# Antibody mutations at the surface of a DUF35 protein

The target was a DUF35 domain-containing protein from unclassified Candidatus Rokubacteria.

Target sequence: MSPEPAAGGHVVDFVPVLFPPENLKGLGRYVSVLVKLDTGCQAFGVFRGDPERLRVGTRMVVAHVDAEPDVPFFDVA

Starting antibody Fv: VH: QVQLQQSGPGLVKPSGTLSLTCAVSGASIDDATYWSWVRQSPGRGLEWIGGIVFGRYTRYSPSLKSRVTMSVDQPKNQFSLHLTSVTAADTAVYYCARATESTYYWGQGTLVTVSS VL: DIQLTQSPSSLSVSVGDRVTITCRASQAIFYHLAWYQQKPGKAPKLLLYAASELQSGVPSRFSGSGSGTDFTLTISSLQPEDFATYYCQHLFLSSFFGGGTKVEIK

Predicted complex (target, then binder):
């Protein structure tokens, strides 16, 4: 029932992940982002870039969706 | 070891301003981590007041945002809470807190009483 | 803003009981939920993070489950030191606590 990833959206909120769940511990340091997609829906995803590039309103694009872990990755547009 | 030491007056008059400071040792206040103030009134639960993410993005509880500011004093490695126009409802134990990749640190707590 | 609703607000239980506490978020928060234990006069103590991950030094009788909006803290066999108040918290830019659940003897 998941919508297809939109081309992009804007950061609504983000947090450096301090306590990753077991299935994401292999990513190393990352930022969990909440993105309001252009479709109007919100989606959580992973941003692995420099957290200094993020603020509320930052334009994001879907970079890819990994099969393992199965999460969307966002990058700065 | 990171330590958070709170300071500030324990008694504030109604309509005055509550001001507390959290001094940080063992880490830089500029770390890309999460800094916050939390309070707990007598017989009530924990209430998040506000926080600073990545040392620069400040967010406040919607119920308090018209009366609260938080600030960072980088030279002193401190962050502070200011709450204006206080009433008896603001009487609480106030905590500062810091979260990092593997640990969560709380200040010692400061009871602030709002009374004439 | 994301509201957290804990239930029940209090429990009267006996040593050895299985205790279940729930936390519901007003919108999906993925795994971004922590559980805390607080005893009178003390700062809260982190028990679980990322919904289900046990903090170092916390006994294995504590467990957590859930993702999305509905989260559960379970104490499999309550011990005398577990009488306390428990809080859920989501950690994002706007970090909110649930209203707490007081677990008291009998």
């Amino acid at each position: 029932m998941s919508p297809e990833p939109a081309a992009g959206g804007h950061v609504v909120d983000f947090v450096p992940v301090l306590f990753p769940p077991e299935n994401l511990k292999g990513l190393g340091r990352y930022v969990s982002v909440l993105v309001k997609l252009d479709t109007g829906c919100q989606a959580f995803g992973v941003f692995r870039g420099d957290p200094e590039r993020l603020r509320v309103g930052t334009r994001m694009v879907v970079a890819h969706v990994d099969a393992e872990p199965d999460v969307p990755f966002f990058d700065v547009a | 070891q990171v330590q958070l030491q709170q300071s500030g007056p324990g008694l504030v008059k109604p309509s005055g301003t509550l001001s507390l400071t959290c001094a940080v040792s063992g880490a830089s206040i500029d770390d890309a981590t999460y800094w916050s103030w939390v309070r707990q009134s007598p017989g009530r639960g924990l209430e998040w007041i506000g926080g600073i993410v990545f040392g620069r993005y400040t967010r406040y509880s919607p119920s308090l945002k018209s009366r609260v500011t938080m600030s960072v004093d980088q030279p002193k490695n401190q962050f502070s809470l200011h709450l204006t126009s206080v009433t008896a409802a603001d009487t609480a134990v106030y905590y500062c807190a810091r979260a990092t990749e593997s640990t969560y640190y709380w200040g010692q707590g400061t009871l602030v009483t709002v009374s004439s | 803003d994301i509201q957290l609703t804990q239930s029940p607000s209090s429990l009267s239980v006996s040593v050895g009981d299985r205790v279940t506490i729930t936390c519901r978020a007003s919108q999906a928060i993925f795994y971004h939920l922590a559980w805390y234990q607080q005893k009178p006069g003390k700062a809260p103590k982190l028990l679980l993070y990322a919904a289900s991950e046990l903090q170092s030094g916390v006994p294995s009788r504590f467990s957590g489950s859930g993702s999305g909006t509905d989260f559960t803290l379970t104490i499999s066999s309550l011990q005398p030191e577990d009488f306390a108040t428990y809080y859920c918290q989501h950690l994002f830019l706007s970090s909110f606590f649930g209203g707490g659940t007081k677990v008291e003897i009998k």

All structures and binding outcomes described here were predicted by computation, and none was measured.

## The binding loops of both chains

The first candidate changed heavy-chain tyrosine 57 to glycine, light-chain phenylalanine 92 to valine and light-chain leucine 93 to lysine (numbered sequentially along each chain). Carrying these mutations, the binder was predicted to attach less firmly than the starting design, which remained the reference, meaning the best design so far. Neither could be placed reliably on the target, so no contacts explained the difference.

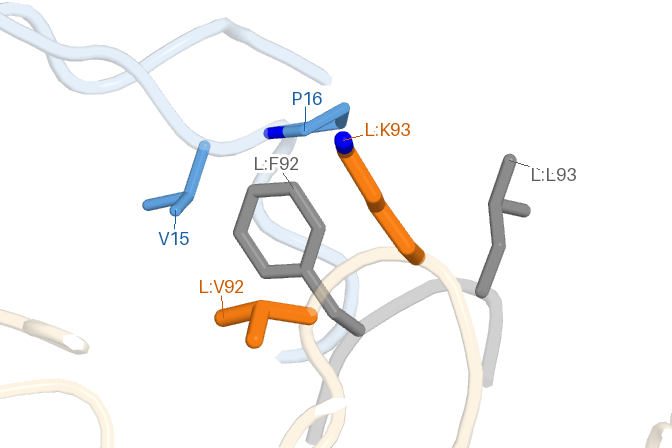
Light-chain phenylalanine 92 to valine and leucine 93 to lysine, with old side chains in gray, new ones in orange and target Val15 and Pro16 in blue. Throughout, dashed lines are the polar contacts of just the one model drawn; the text goes by what most predictions agree on, which may be fewer bonds.

The next candidate changed heavy-chain tyrosine 57 to phenylalanine, heavy-chain glutamate 101 to tyrosine and light-chain tyrosine 49 to asparagine. With this set included, the binder was expected to underperform the reference. Its position on the target was again uncertain, and no single mutation could be blamed.

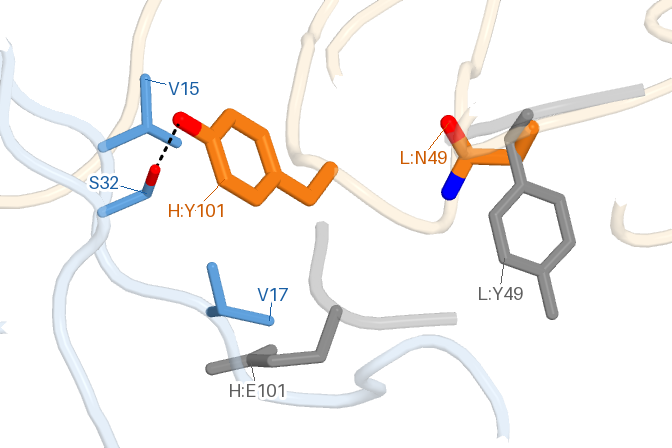
Heavy-chain glutamate 101 to tyrosine and light-chain tyrosine 49 to asparagine, with target Val15, Val17 and Ser32.

Another candidate combined heavy-chain valine 53 to tyrosine, heavy-chain glutamate 101 to tyrosine and light-chain phenylalanine 30 to aspartate. With these in place, predicted binding was far stronger, and all three were carried forward in a new reference.

The binder now took up a well-defined position. Heavy-chain Tyr53 in CDR-H2 lay against target Val15, Pro16 and Leu18, and heavy-chain Tyr101 in CDR-H3 met target Leu18, Pro20 and Arg29. Light-chain Asp30 in CDR-L1 rested on target Phe44. The rings plausibly helped by covering a largely nonpolar strand and loop, but the gain belonged to the set: Tyr101 had also been present in the preceding, weaker candidate.

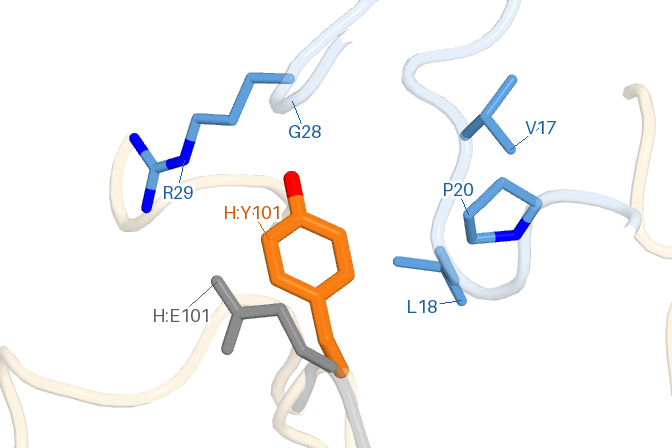
Heavy-chain glutamate 101 to tyrosine, with target Leu18, Pro20 and Arg29.

## Around the target loop from Leu18 to Leu24

Heavy-chain tyrosine 53 to arginine, heavy-chain tyrosine 57 to phenylalanine and light-chain tyrosine 31 to glutamine together greatly weakened modelled binding. The binder shifted, and heavy-chain Arg53 formed a salt bridge with target Glu52 in place of the tyrosine's nonpolar contacts. Light-chain Tyr31 had touched target Pro21 and Leu24 and hydrogen-bonded to target Tyr30, whereas glutamine kept only Pro21. Heavy-chain position 57 had no consistent contact in either form. Lost aromatic packing was a likely cause, though the mutations' effects could not be separated.

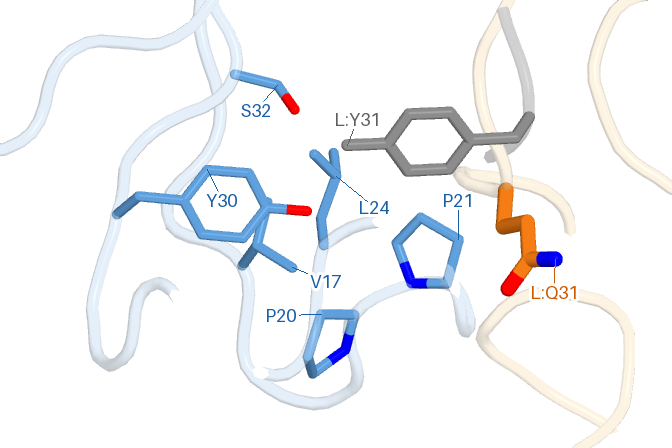
Light-chain tyrosine 31 to glutamine, with target Pro21, Leu24 and Tyr30.

The following candidate had one mutation, light-chain tyrosine 31 to phenylalanine, and the computed verdict was destabilizing for binding. The ring still lay against target Pro21 and Leu24, but without a hydroxyl it lost the hydrogen bond to target Tyr30. Heavy-chain Tyr53 also lost contact with target Val15. Because the two side chains differ only by that hydroxyl, the comparison suggested that the hydrogen bond contributed.

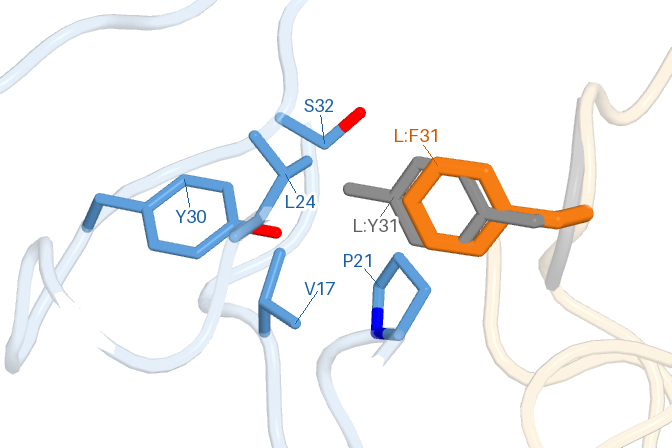
Light-chain tyrosine 31 to phenylalanine, with target Pro21, Leu24 and Tyr30.

Heavy-chain tyrosine 34 to serine, in CDR-H1, was expected to weaken binding severely. Both residues touched target Leu18. Elsewhere, heavy-chain Tyr53 lost target Val15 while light-chain Leu93 gained target Phe14. These small changes did not explain so large a drop; perhaps the ring had supported the neighbouring antibody loops.

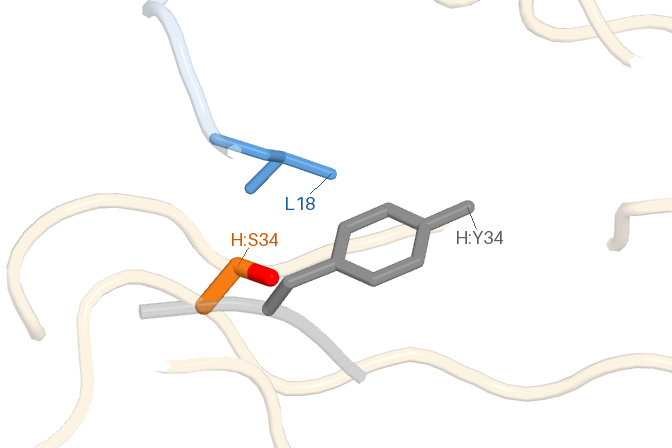
Heavy-chain tyrosine 34 to serine, with target Leu18.

## CDR-L3 and the target's strands

Carrying light-chain phenylalanine 92 to alanine, the binder was predicted to attach far less firmly. Phe92 had covered a strand surface formed by target Asp13, Phe14, Val15, Ser32, Leu34 and Phe44. Alanine's methyl group only grazed Asp13, Phe14 and Val15, and heavy-chain Ala99 lost contact with target Phe19. New contacts elsewhere, including light-chain Leu93 with target Phe14, apparently could not make up for uncovering this mostly hydrophobic patch.

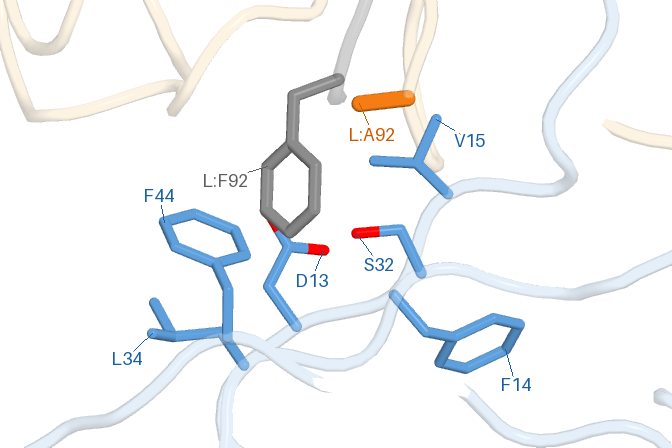
Light-chain phenylalanine 92 to alanine, with target Phe14, Val15, Leu34 and Phe44.

The next candidate changed light-chain alanine 28 to valine, tyrosine 49 to lysine and phenylalanine 92 to serine. With all three included, the binder was predicted to track the reference closely, and they were not kept. Like alanine, Ser92 hardly reached the target, but light-chain Val28 now settled against target Phe44 and light-chain His32 gained target Val15 and Ser32. In the framework, Lys49 kept target Phe19 but lost the tyrosine's hydrogen bond to target Lys25, which formed a salt bridge with light-chain Glu53 instead.

These gains may have offset the missing ring. A small residue at light-chain position 92 could therefore be tolerated in at least one combination.

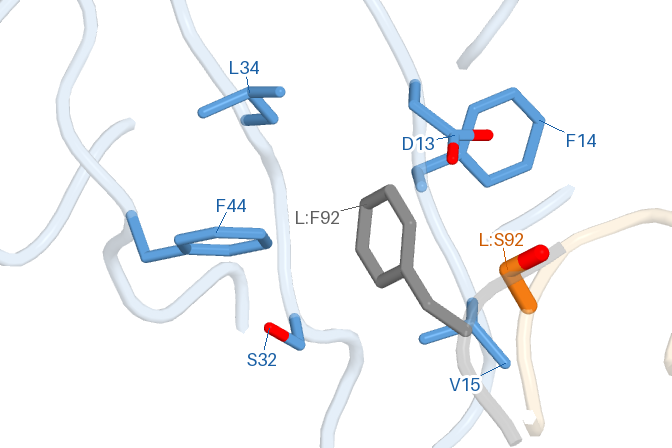
Light-chain phenylalanine 92 to serine, with target Asp13, Val15, Ser32 and Phe44.

## CDR-H3 and the surrounding loops

With heavy-chain alanine 99 to tyrosine in place, predicted binding was stronger, and this candidate became the reference. Both side chains touched target Phe19, but an aromatic ring offers a phenylalanine much more surface than a methyl group does. That probably explained the gain, which came despite heavy-chain Tyr34 losing target Leu18, heavy-chain Phe54 losing target Arg29 and light-chain Tyr49 losing its packing against target Lys25.

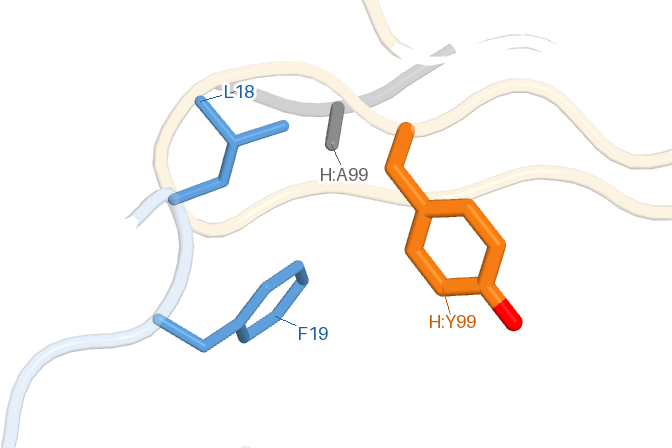
Heavy-chain alanine 99 to tyrosine, with target Leu18 and Phe19.

Heavy-chain tyrosine 57 to glycine, light-chain isoleucine 29 to threonine and light-chain glutamate 53 to aspartate sharply weakened computed binding. In the new reference, heavy-chain Tyr57 lay against target Glu52 and hydrogen-bonded to its backbone. Glycine did neither, and neighbouring heavy-chain Arg56 moved its salt bridge from target Glu52 to Asp13. Light-chain Thr29 lost a faint contact with target Phe44, while the shorter Asp53 kept target Glu22 but lost Pro21. A rearranged CDR-H2 was one plausible cause, although the light-chain mutations could also have contributed.

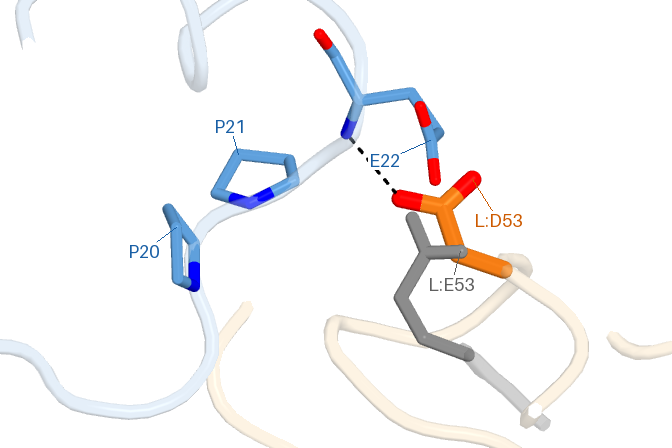
Light-chain glutamate 53 to aspartate, with target Pro20, Pro21 and Glu22.

Next came a reversion, heavy-chain tyrosine 101 to glutamate, for which the predicted verdict was destabilizing. Tyrosine had rested on target Leu18 and Arg29, whereas glutamate found no lasting partner, even in the oppositely charged arginine. Light-chain Leu93 also lost its backbone hydrogen bond to target Asp13. This candidate isolated one of the three mutations adopted together earlier, and suggested that the site rewarded a broad ring more than a negative charge.

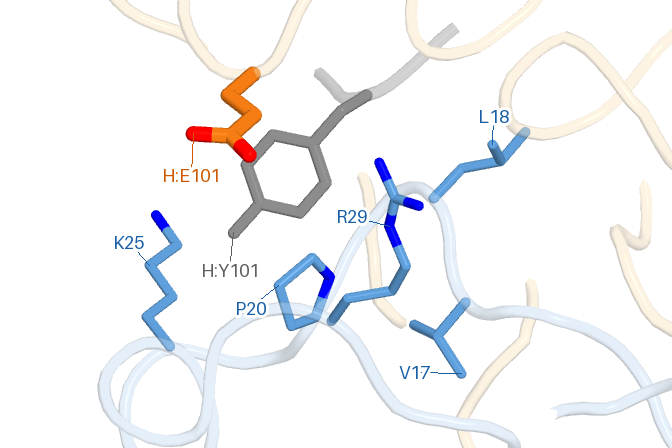
Heavy-chain tyrosine 101 to glutamate, with target Leu18, Pro20 and Arg29.

## The surfaces around target Phe44 and Phe19

Light-chain phenylalanine 92 to tryptophan was expected to leave binding about as it was, and was not adopted. The larger ring covered the same patch and also reached target Val33, and nearby light-chain residues added packing. However, target Asp13 lost its salt bridge with heavy-chain Arg59 and its hydrogen bond with the backbone of light-chain Leu93. The added packing and the polar losses seemed to cancel.

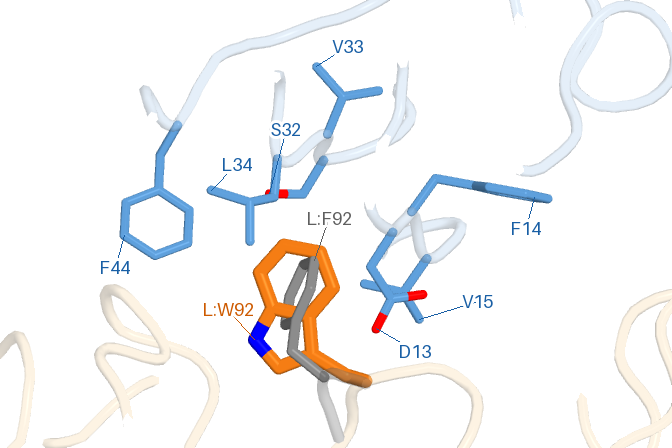
Light-chain phenylalanine 92 to tryptophan, with target Asp13, Val33, Leu34 and Phe44.

Carrying heavy-chain tyrosine 104 to isoleucine, in CDR-H3, the binder was modelled as attaching much less firmly. Isoleucine still touched target Phe19, as tyrosine had, so the contacts did not explain the loss. A branched aliphatic side chain may have fitted that site less well than a flat ring.

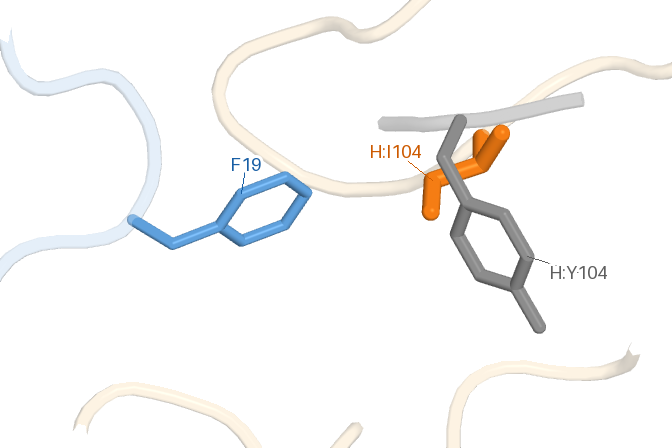
Heavy-chain tyrosine 104 to isoleucine, with target Phe19.

Another candidate joined heavy-chain tyrosine 104 to leucine with light-chain tyrosine 49 to tryptophan and phenylalanine 92 to tyrosine. As long as these were included, the binder was expected to fall far short of the reference. Heavy-chain Tyr104 and light-chain Tyr49 had both touched target Phe19, and light-chain Phe92 had covered the strands, but the candidate could not be positioned with confidence. The outcome was consistent with a need for the ring at position 104, without isolating it.

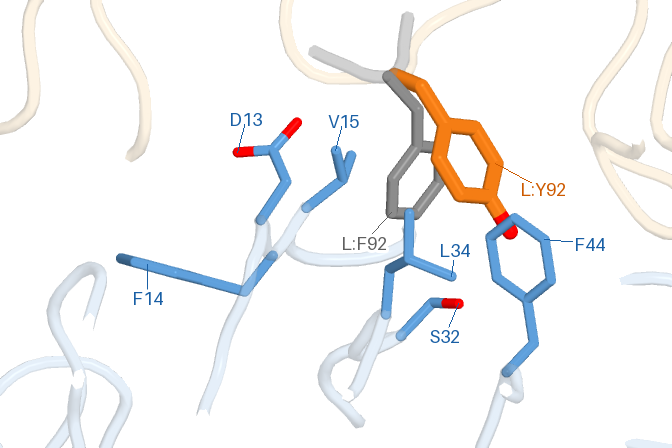
Light-chain phenylalanine 92 to tyrosine, overlaid on the reference pose, with target Phe14, Val15, Leu34 and Phe44.

With light-chain aspartate 30 to valine in place, computed binding was far weaker than for the reference. Aspartate had touched only target Phe44. Valine also reached target Asp13, Val15, Val33 and Leu34, with a backbone hydrogen bond to Asp13. Meanwhile, light-chain Leu93 lost its own hydrogen bond to that residue, and heavy-chain Tyr101 lost target Leu18. The hydrophobic valine may have drawn CDR-L1 onto the strands at the expense of the overall fit, a reminder that one residue's contacts can mislead.

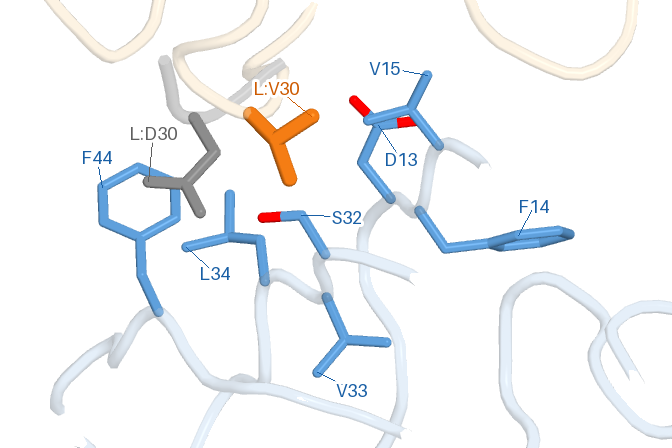
Light-chain aspartate 30 to valine, with target Asp13, Val15, Val33, Leu34 and Phe44.

## Along the target strand from Asp13 to Pro16

Light-chain leucine 91 to asparagine had essentially no effect on predicted binding, and the reference stayed. Either side chain only brushed target Val15, which probably explained why a polar residue could replace a nonpolar one here.

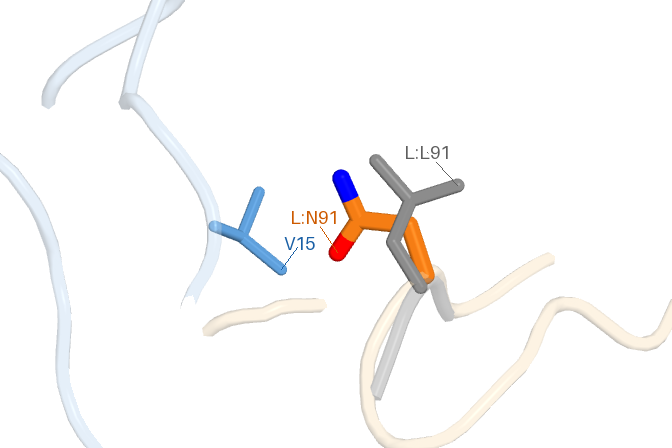
Light-chain leucine 91 to asparagine, with target Val15.

For the candidate combining heavy-chain tyrosine 53 to valine with light-chain leucine 91 to isoleucine and leucine 93 to arginine, the modelled verdict was strongly destabilizing. Heavy-chain Val53 kept target Pro16 but lost Val15, and light-chain Ile91 reached target Leu18 and Phe19. Light-chain Arg93 made a salt bridge with target Asp13 in place of the earlier backbone hydrogen bond, while heavy-chain Arg59 lost its bridge to that aspartate. Heavy-chain Tyr101 also came away from target Leu18 and Arg29. The new contacts seemed to displace established ones, though no single mutation could be held responsible.

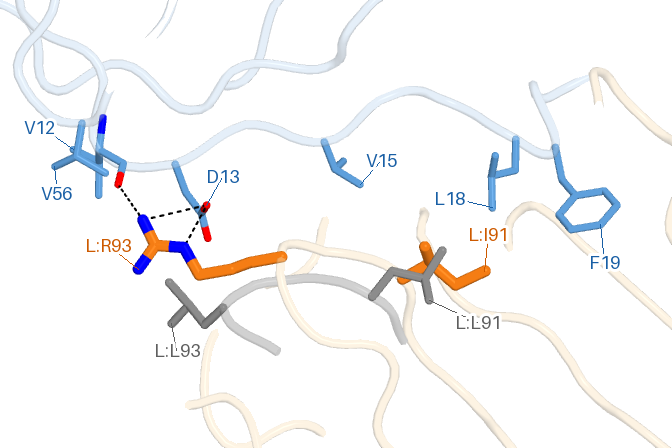
Light-chain leucine 93 to arginine and leucine 91 to isoleucine, with target Asp13, Val15, Leu18 and Phe19.

Heavy-chain tyrosine 53 to methionine, arginine 59 to lysine and serine 102 to glutamate were together expected to leave binding about the same, and were not kept. Each preserved its predecessor's role: Met53 covered target Val15 and Pro16, Lys59 paired with target Asp13, and Glu102 retained the backbone-to-backbone hydrogen bond with target Leu18. Glu102 also added a salt bridge to target Lys25, yet the set brought no net gain, perhaps because pairing surface charges costs them favourable contact with water.

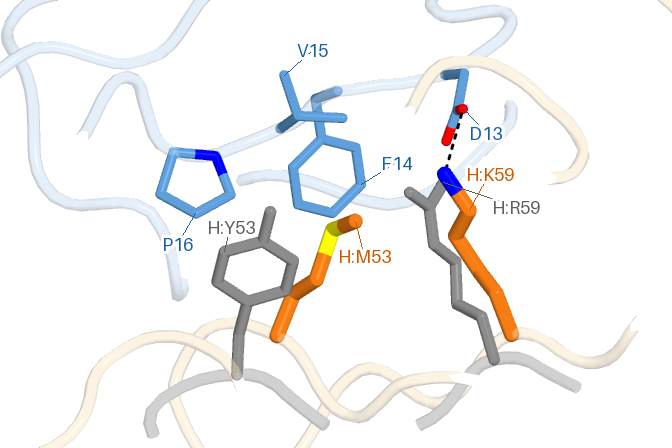
Heavy-chain tyrosine 53 to methionine and arginine 59 to lysine, with target Asp13, Val15 and Pro16.

## The whole interface

The best design overall was the reference established by heavy-chain alanine 99 to tyrosine. It also carried heavy-chain valine 53 to tyrosine, heavy-chain glutamate 101 to tyrosine and light-chain phenylalanine 30 to aspartate. It was predicted to bind far better than the starting design, with a confidently modelled interface.

Final sequence: VH: QVQLQQSGPGLVKPSGTLSLTCAVSGASIDDATYWSWVRQSPGRGLEWIGGIYFGRYTRYSPSLKSRVTMSVDQPKNQFSLHLTSVTAADTAVYYCARYTYSTYYWGQGTLVTVSS VL: DIQLTQSPSSLSVSVGDRVTITCRASQAIDYHLAWYQQKPGKAPKLLLYAASELQSGVPSRFSGSGSGTDFTLTISSLQPEDFATYYCQHLFLSSFFGGGTKVEIK

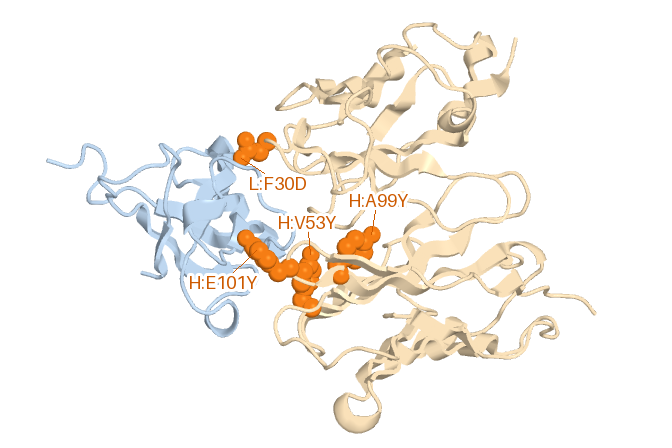
The whole final complex, with the target in pale blue, the binder in pale orange and side chains that differ from the start as orange spheres.

The predictions favoured aromatic side chains along the target's loops: heavy-chain Tyr99 and Tyr104 against target Phe19, heavy-chain Tyr101 against target Leu18 and Arg29, and light-chain Tyr31 against target Pro21 and Leu24, with its hydroxyl available to target Tyr30. They also favoured keeping heavy-chain Tyr34, for reasons the contacts left unclear.

On the target's strands, they favoured phenylalanine or tryptophan at light-chain position 92, with serine tolerated in one combination, and aspartate over valine at light-chain position 30. Target Val15 and Pro16 appeared to suit a sizeable uncharged residue at heavy-chain position 53, such as tyrosine or methionine. Target Asp13 appeared to suit a positive charge at heavy-chain position 59 and a backbone hydrogen bond from light-chain position 93.

The changes to avoid, by these predictions, were replacing interface rings with small or aliphatic side chains without compensation, putting glutamate at heavy-chain position 101, and adding hydrophobic or charged contacts that displaced those the binder already made.